The target is an SRPBCC family protein from Bacteroidota.

Target sequence: MTIIESKVSINKPVNEVFDFLSDLNNHQQLMPENIYNWSSTKDEAKFTIQNMAKLALKVSSITKNKEIIVKPSEEAPFELELKWTVTEDGEGKTEATYTISADLNMMMKMIVSGPLQKLVDHEANALKTILSTK

Starting binder: SDAADVRRLEIEIRVLIVNQADMRRKVATGEDTGVKEDFANNLLVRAQKMLVSHQRELPEAKRRAGMS

Structure prediction before any mutation:
Amino acid sequence: MTIIESKVSINKPVNEVFDFLSDLNNHQQLMPENIYNWSSTKDEAKFTIQNMAKLALKVSSITKNKEIIVKPSEEAPFELELKWTVTEDGEGKTEATYTISADLNMMMKMIVSGPLQKLVDHEANALKTILSTK
Amino acid sequence: SDAADVRRLEIEIRVLIVNQADMRRKVATGEDTGVKEDFANNLLVRAQKMLVSHQRELPEAKRRAGMS
């Protein structure tokens, strides 16, 4: 199981960060330019990662103010789970962690891990930028 | 380290050669690759590009490591 992860600290309370993340419509703003054909609802998202895969995802579980787990709702290119975790990081601050867990063989890991790491880094940094309004 | 870079490239080249050959065979025969066909084809394209890049890089990596 391959784990790809990125963390950011956000100057917002945990509940605000969690509420933003719990609505998958808000995730469109987090996407880099190589994501296209985005469509979503509050608990579902479909999109294409350029030259890699199409994904259809659905919220699998929510633990209020702690985590959101998202899994494929249609056949995916490989076994994967996407998770946002939020924890208090000092008064009025949140540590947000984005984790992709994927079942990749050695060749797949070599090929997709770099692009996946760039994706999770971009989304985490975009979240920080969007929520770090005054 | 320079020596670790050479070992990494050599291992990765072998993995790319062996696993591409296996996956190409499965695609050609209709055998199950364990992934969707479109992803398998995208993976093979990317794997070949990486193999060529690694094969070009290996002589330079060996020279840096004093291993020629």

All structures and outcomes here were computed, and none has been checked by experiment.

## Step 1: positions 4, 15 and 60

A4E/V15I/E60L came out about level with the starting design in the prediction. On the binder's first helix, Ile15 met target Met106, Met107 and Met110 just as valine had, while positions 4 and 60 made no lasting contact before or after. The start remained the working design.

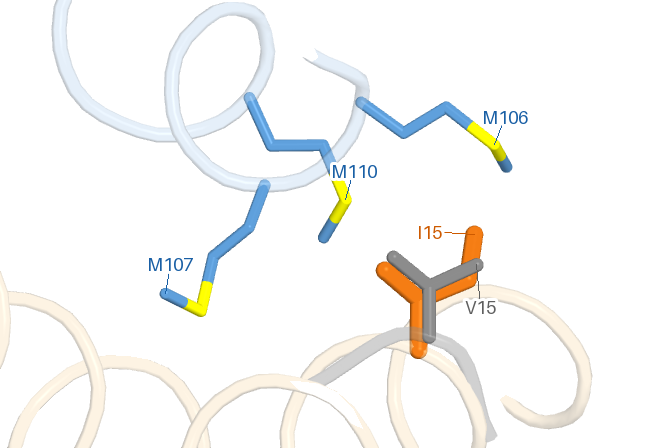
V15I beside target Met106, Met107 and Met110, with the old side chain gray, the new one orange and target residues blue. In every panel, a dashed line is a polar contact in that particular model; some don't hold up in repeat predictions, and the text doesn't count them.

## Step 2: positions 15, 19 and 46

V15I/N19Q/R46S came out ahead in the prediction and became the working design. Binder Gln19, a methylene longer than asparagine, still lay against target Met107 and now hydrogen-bonded to its backbone. On the second helix, Ser46 gave up arginine's bond to the backbone of target Asn51 but stayed against Ile111. Binder Ile15 kept valine's partners, Ala47 reached target Met107, and Lys36 gained packing and a backbone hydrogen bond with target Pro77. Glutamine's reach may have helped, but its effect was not isolated.

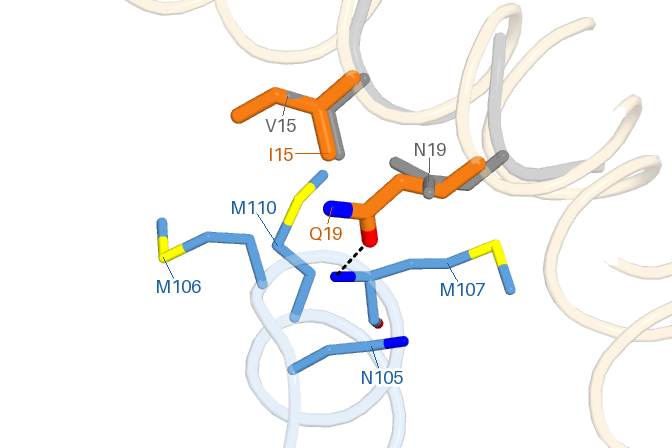
V15I and N19Q with target Asn105, Met106, Met107 and Met110.

## Step 3: positions 4, 19 and 46

With A4E/Q19G/S46A the prediction hardly moved, and the working design stood. Binder Gly19 lost the hydrogen bond and only grazed target Met107, Ala46 only brushed target Ile111, and Lys36 stopped packing against target Pro77. Position 4 remained uninvolved. The contacts do not explain why this thinner interface held its place.

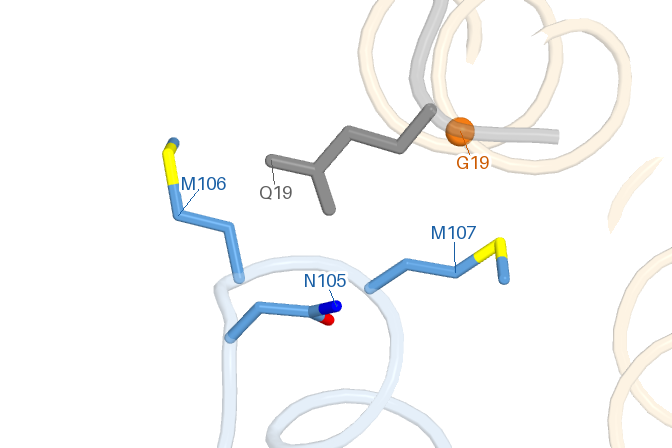
Q19G with target Asn105, Met106 and Met107.

## Step 4: positions 36, 42 and 43

K36F/N42I/L43K fell far behind in the prediction, with no reliable placement on the target. In the working design, Lys36 lay along the target's Glu75–Pro77 loop, Asn42 bonded to the backbone of target Met52, and Leu43 sat against target Met108 and Ile111. Isoleucine cannot make that side-chain bond, and Lys43 would bring charge into a nonpolar patch. Either could have hurt.

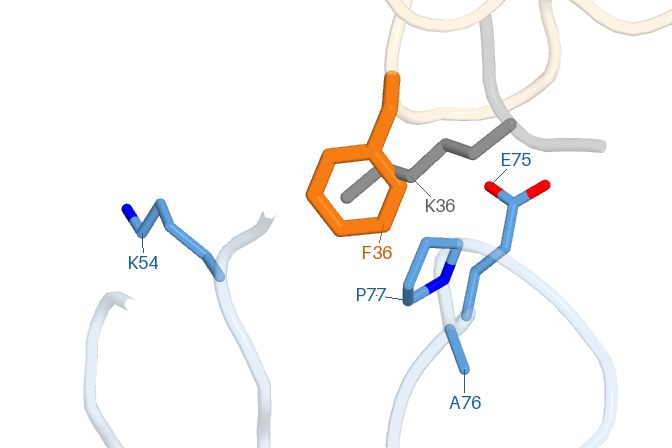
K36F laid onto the earlier pose, with target Lys54, Glu75, Ala76 and Pro77.

## Step 5: positions 12, 36 and 47

The prediction put E12I/K36Y/A47F far behind, and its binding mode was uncertain. Binder Glu12 had touched target Met110, Lys36 the target loop, and Ala47 target Met107. A phenyl ring replacing alanine's methyl may have crowded the target helix, though the other edits could share the blame.

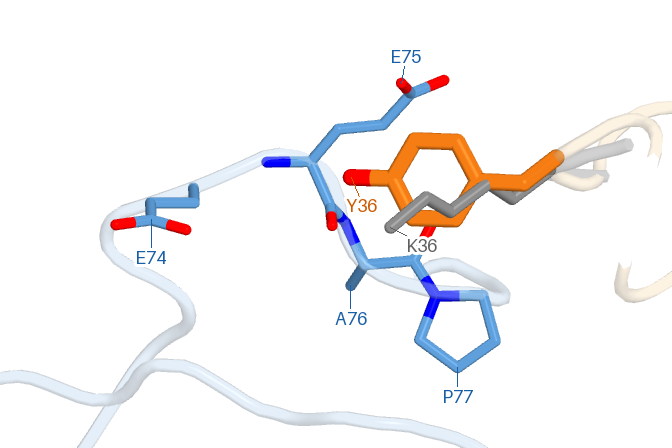
K36Y laid onto the earlier pose, with target Glu74, Glu75, Ala76 and Pro77.

## Step 6: positions 19, 35 and 46

Q19T/V35F/S46I came out far behind, yielding no trustworthy predicted complex. Threonine is probably too short for the bond that binder Gln19 made to target Met107, but glycine had lost that bond without evident cost. Added bulk is thus also suspect, where binder Val35 had met target Met108 and Ser46 had met target Ile111.

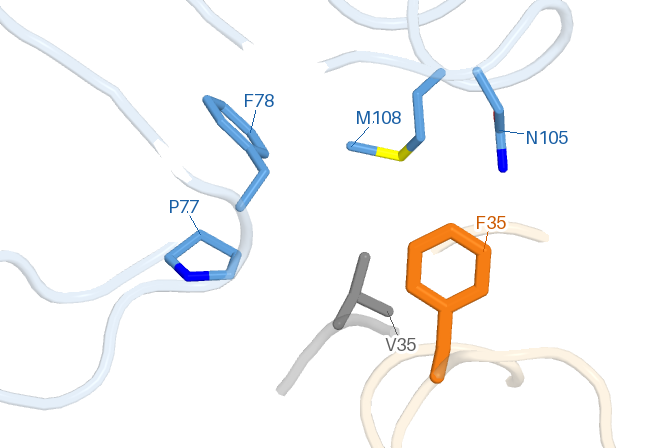
V35F with target Pro77, Phe78, Asn105 and Met108.

## Step 7: positions 15, 19 and 39

I15Y/Q19L/F39Y landed far behind in the prediction, without a dependable pose. Binder Phe39 had nestled among target Met52, Pro77, Phe78 and Val112, a nonpolar site that might poorly accommodate a hydroxyl. Tyr15 would also bring a large ring against the target's methionines, and Leu19 lacks glutamine's amide, so the causes cannot be separated.

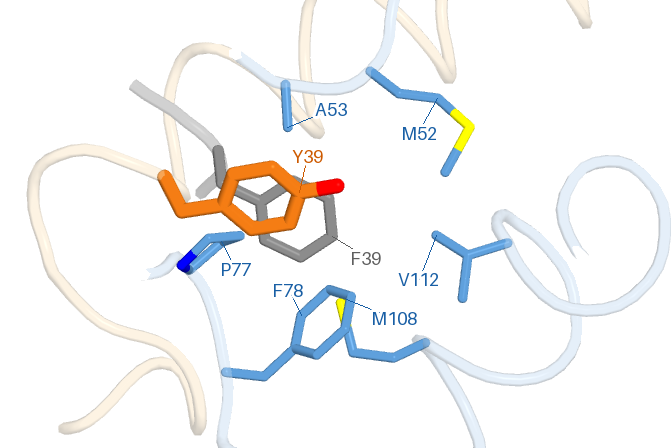
F39Y with target Met52, Ala53, Pro77, Phe78, Met108 and Val112.

## Step 8: positions 19, 36 and 39

With Q19I/K36Y/F39P the binder came out far behind in the prediction and sat differently. Its residue 19 moved from target Met107 to Ile111, Val112 and Pro115, while binder Tyr36 and Pro39 held no lasting contact. Proline removes the aromatic ring and tends to disrupt a helix, which plausibly loosened the hold on the target loop.

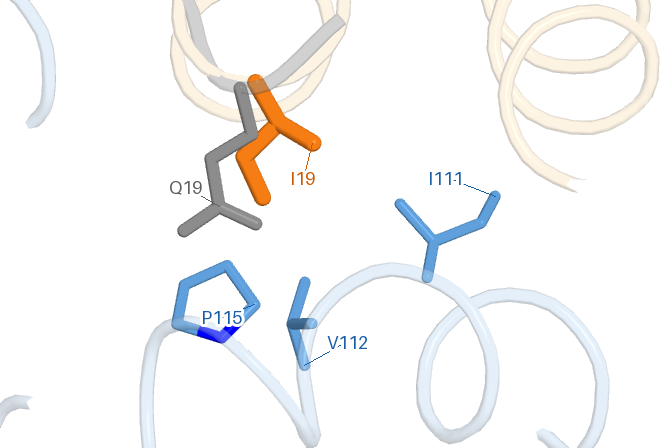
Q19I with target Ile111, Val112 and Pro115, the old binder laid onto the new pose.

## Step 9: positions 47 and 50

A47M/M50K finished far behind in the prediction. Binder Met47 reached target Ile111 as well as Met107, but Lys50 kept only Ile111 and let go of target Met110. On the first helix, binder Ile15 and Met23 lost target Met107, and Gln19 lost its hydrogen bond. Extra bulk at 47 or charge at 50 may have disturbed how the helices shared this greasy surface.

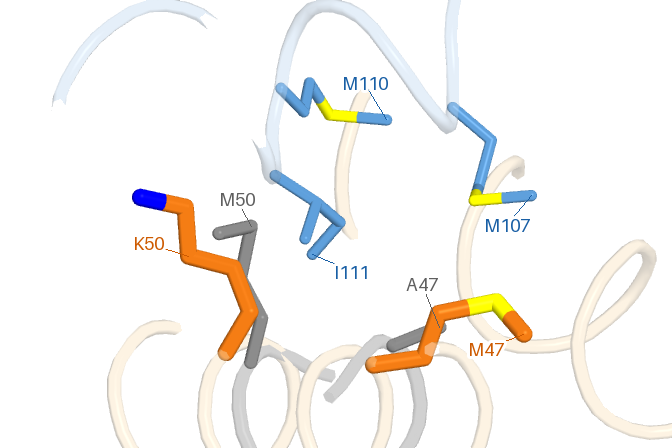
M50K and A47M with target Met107, Met110 and Ile111.

## Step 10: positions 11, 15 and 43

I11T/I15V/L43I roughly tied in the prediction and was not carried forward. Binder Thr11 newly skimmed target Met106, Val15 lost target Met110, and Ile43 added target Met107 to leucine's contacts with Met108 and Ile111. These modest aliphatic swaps seem to have been tolerated.

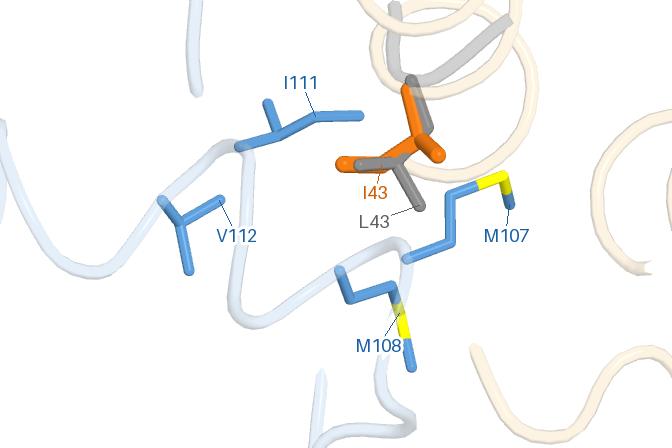
L43I with target Met107, Met108, Ile111 and Val112.

## Step 11: positions 12, 16 and 36

The prediction left E12F/L16I/K36W far behind and could not place it convincingly. Binder Glu12 and Leu16 had both rested on target Met110, with Leu16 also covering Met107. Tryptophan at 36 removed a positive charge near target Glu75, and either new ring may have been too large for its site.

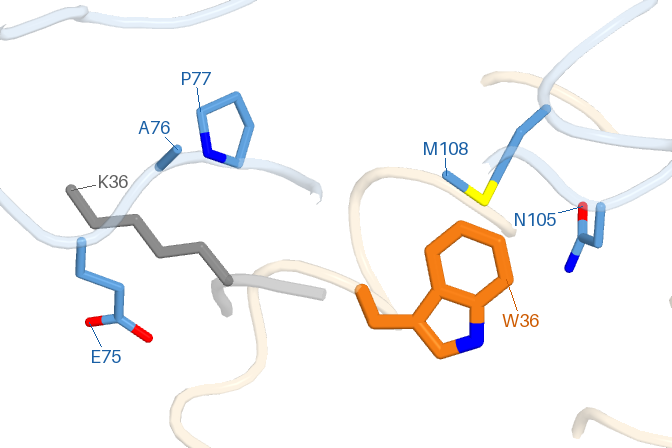
K36W laid onto the earlier pose, with target Glu75, Ala76, Pro77, Asn105 and Met108.

## Step 12: positions 16 and 47

L16H/A47L dropped far behind in the prediction, its pose unresolved. Binder Leu16 and Ala47 had approached target Met107 from different helices. Histidine is more polar than leucine, and leucine much larger than alanine, so either edit could have spoiled the fit around that methionine.

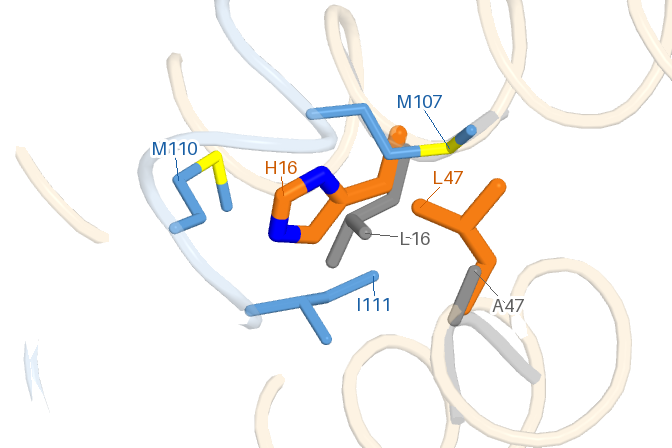
A47L and L16H laid onto the earlier pose, with target Met107, Met110 and Ile111.

## Step 13: positions 36 and 43

K36I/L43I came out behind in the prediction. Binder Ile36 only grazed target Glu75 and Pro77, Ile43 kept just target Ile111, and both it and binder Val35 lost target Met108. Since L43I had been tolerated in step 10, albeit with different partners, losing the long, charged lysine is the likelier cause.

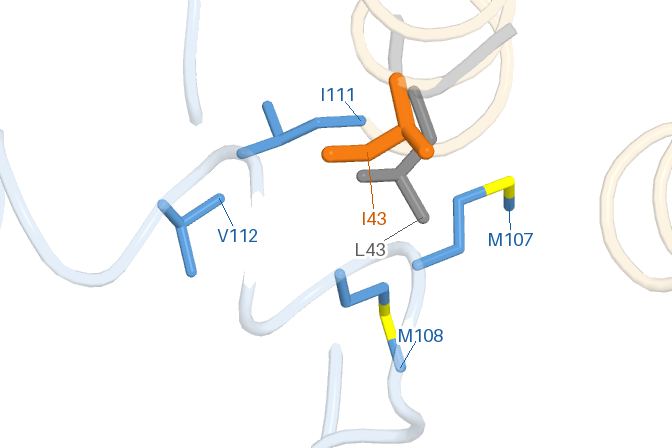
L43I beside target Met107, Met108, Ile111 and Val112.

## Step 14: positions 36 and 43

For K36N/L43W the predicted result was far behind, with no credible arrangement on the target. Asparagine lacks lysine's reach and charge beside target Glu75, and an indole may not fit where binder Leu43 had met target Met108 and Ile111.

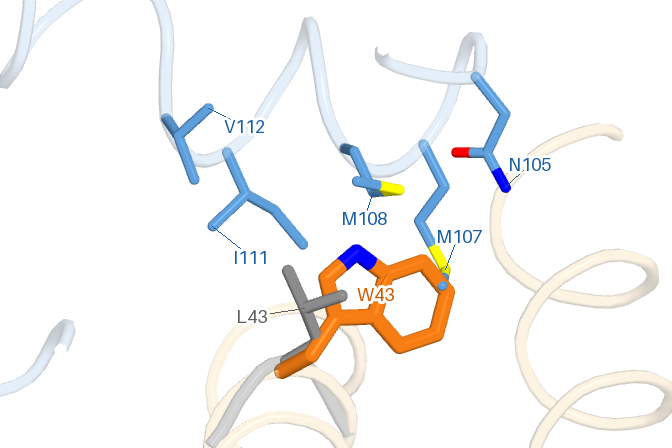
L43W laid onto the earlier pose, with target Asn105, Met107, Met108, Ile111 and Val112.

## Step 15: positions 16 and 42

L16W/N42L ended far behind in the prediction, and its placement was doubtful. Tryptophan may have overfilled the space binder Leu16 occupied against target Met107 and Met110. Leu42, though close to asparagine in size, has no amide to bond with the backbone of target Met52.

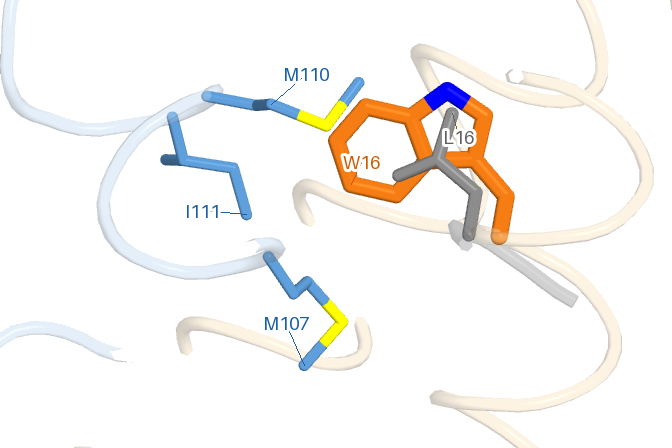
L16W with target Met107, Met110 and Ile111.

## Step 16: positions 15 and 37

I15V/E37A came out far ahead in the prediction and became the working design. Binder Val15 kept target Met106 and Met107 but lost Met110, while position 37 had no lasting contact either way. Binder Gln19 gained target Asn105, Gln20 gained target Met107, and Val35 shifted from target Met108 to Ala76. Binder Lys36 lost its backbone bond to target Pro77.

I15V had brought no evident gain in step 10, which points tentatively to E37A. Alanine might stabilize the helix or relieve repulsion from target Glu75, but neither edit was tested alone.

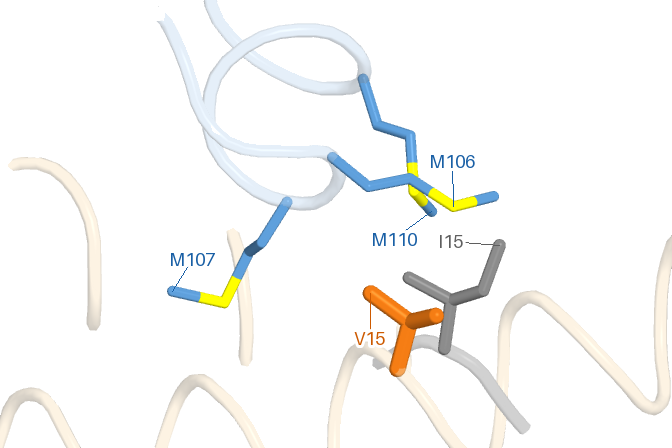
I15V with target Met106, Met107 and Met110.

## What the predictions favor

The best design was that of step 16, far ahead of the start in the prediction and with a confidently modelled interface. It carried N19Q/E37A/R46S, position 15 having returned to valine.

Final binder: SDAADVRRLEIEIRVLIVQQADMRRKVATGEDTGVKADFANNLLVSAQKMLVSHQRELPEAKRRAGMS

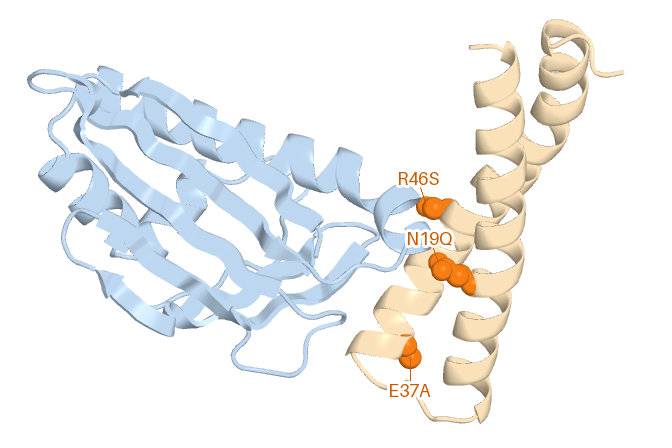
The whole final complex, target pale blue and binder pale orange, with side chains that differ from the start as orange spheres.

The predictions favor a binder that covers the target's methionine-rich helix with moderately sized nonpolar side chains: valine or isoleucine at 15, Leu16, Met23, Leu43 and Met50, with a small Ala47. Binder Phe39 supplies a plain aromatic ring for the site around target Met52, Pro77 and Phe78.

Around that core they favor binder Lys36 beside target Glu75, and amides at 42 and 19 that reach the backbones of target Met52 and Met107, although the bond from 19 appeared dispensable. Small residues suffice at 37 and 46.

They disfavor replacing binder Leu16, Lys36, Phe39 or Asn42, enlarging Ala47, and bringing charge or bulky rings into the core. Because the edits always came in combination, each of these preferences remains an inference.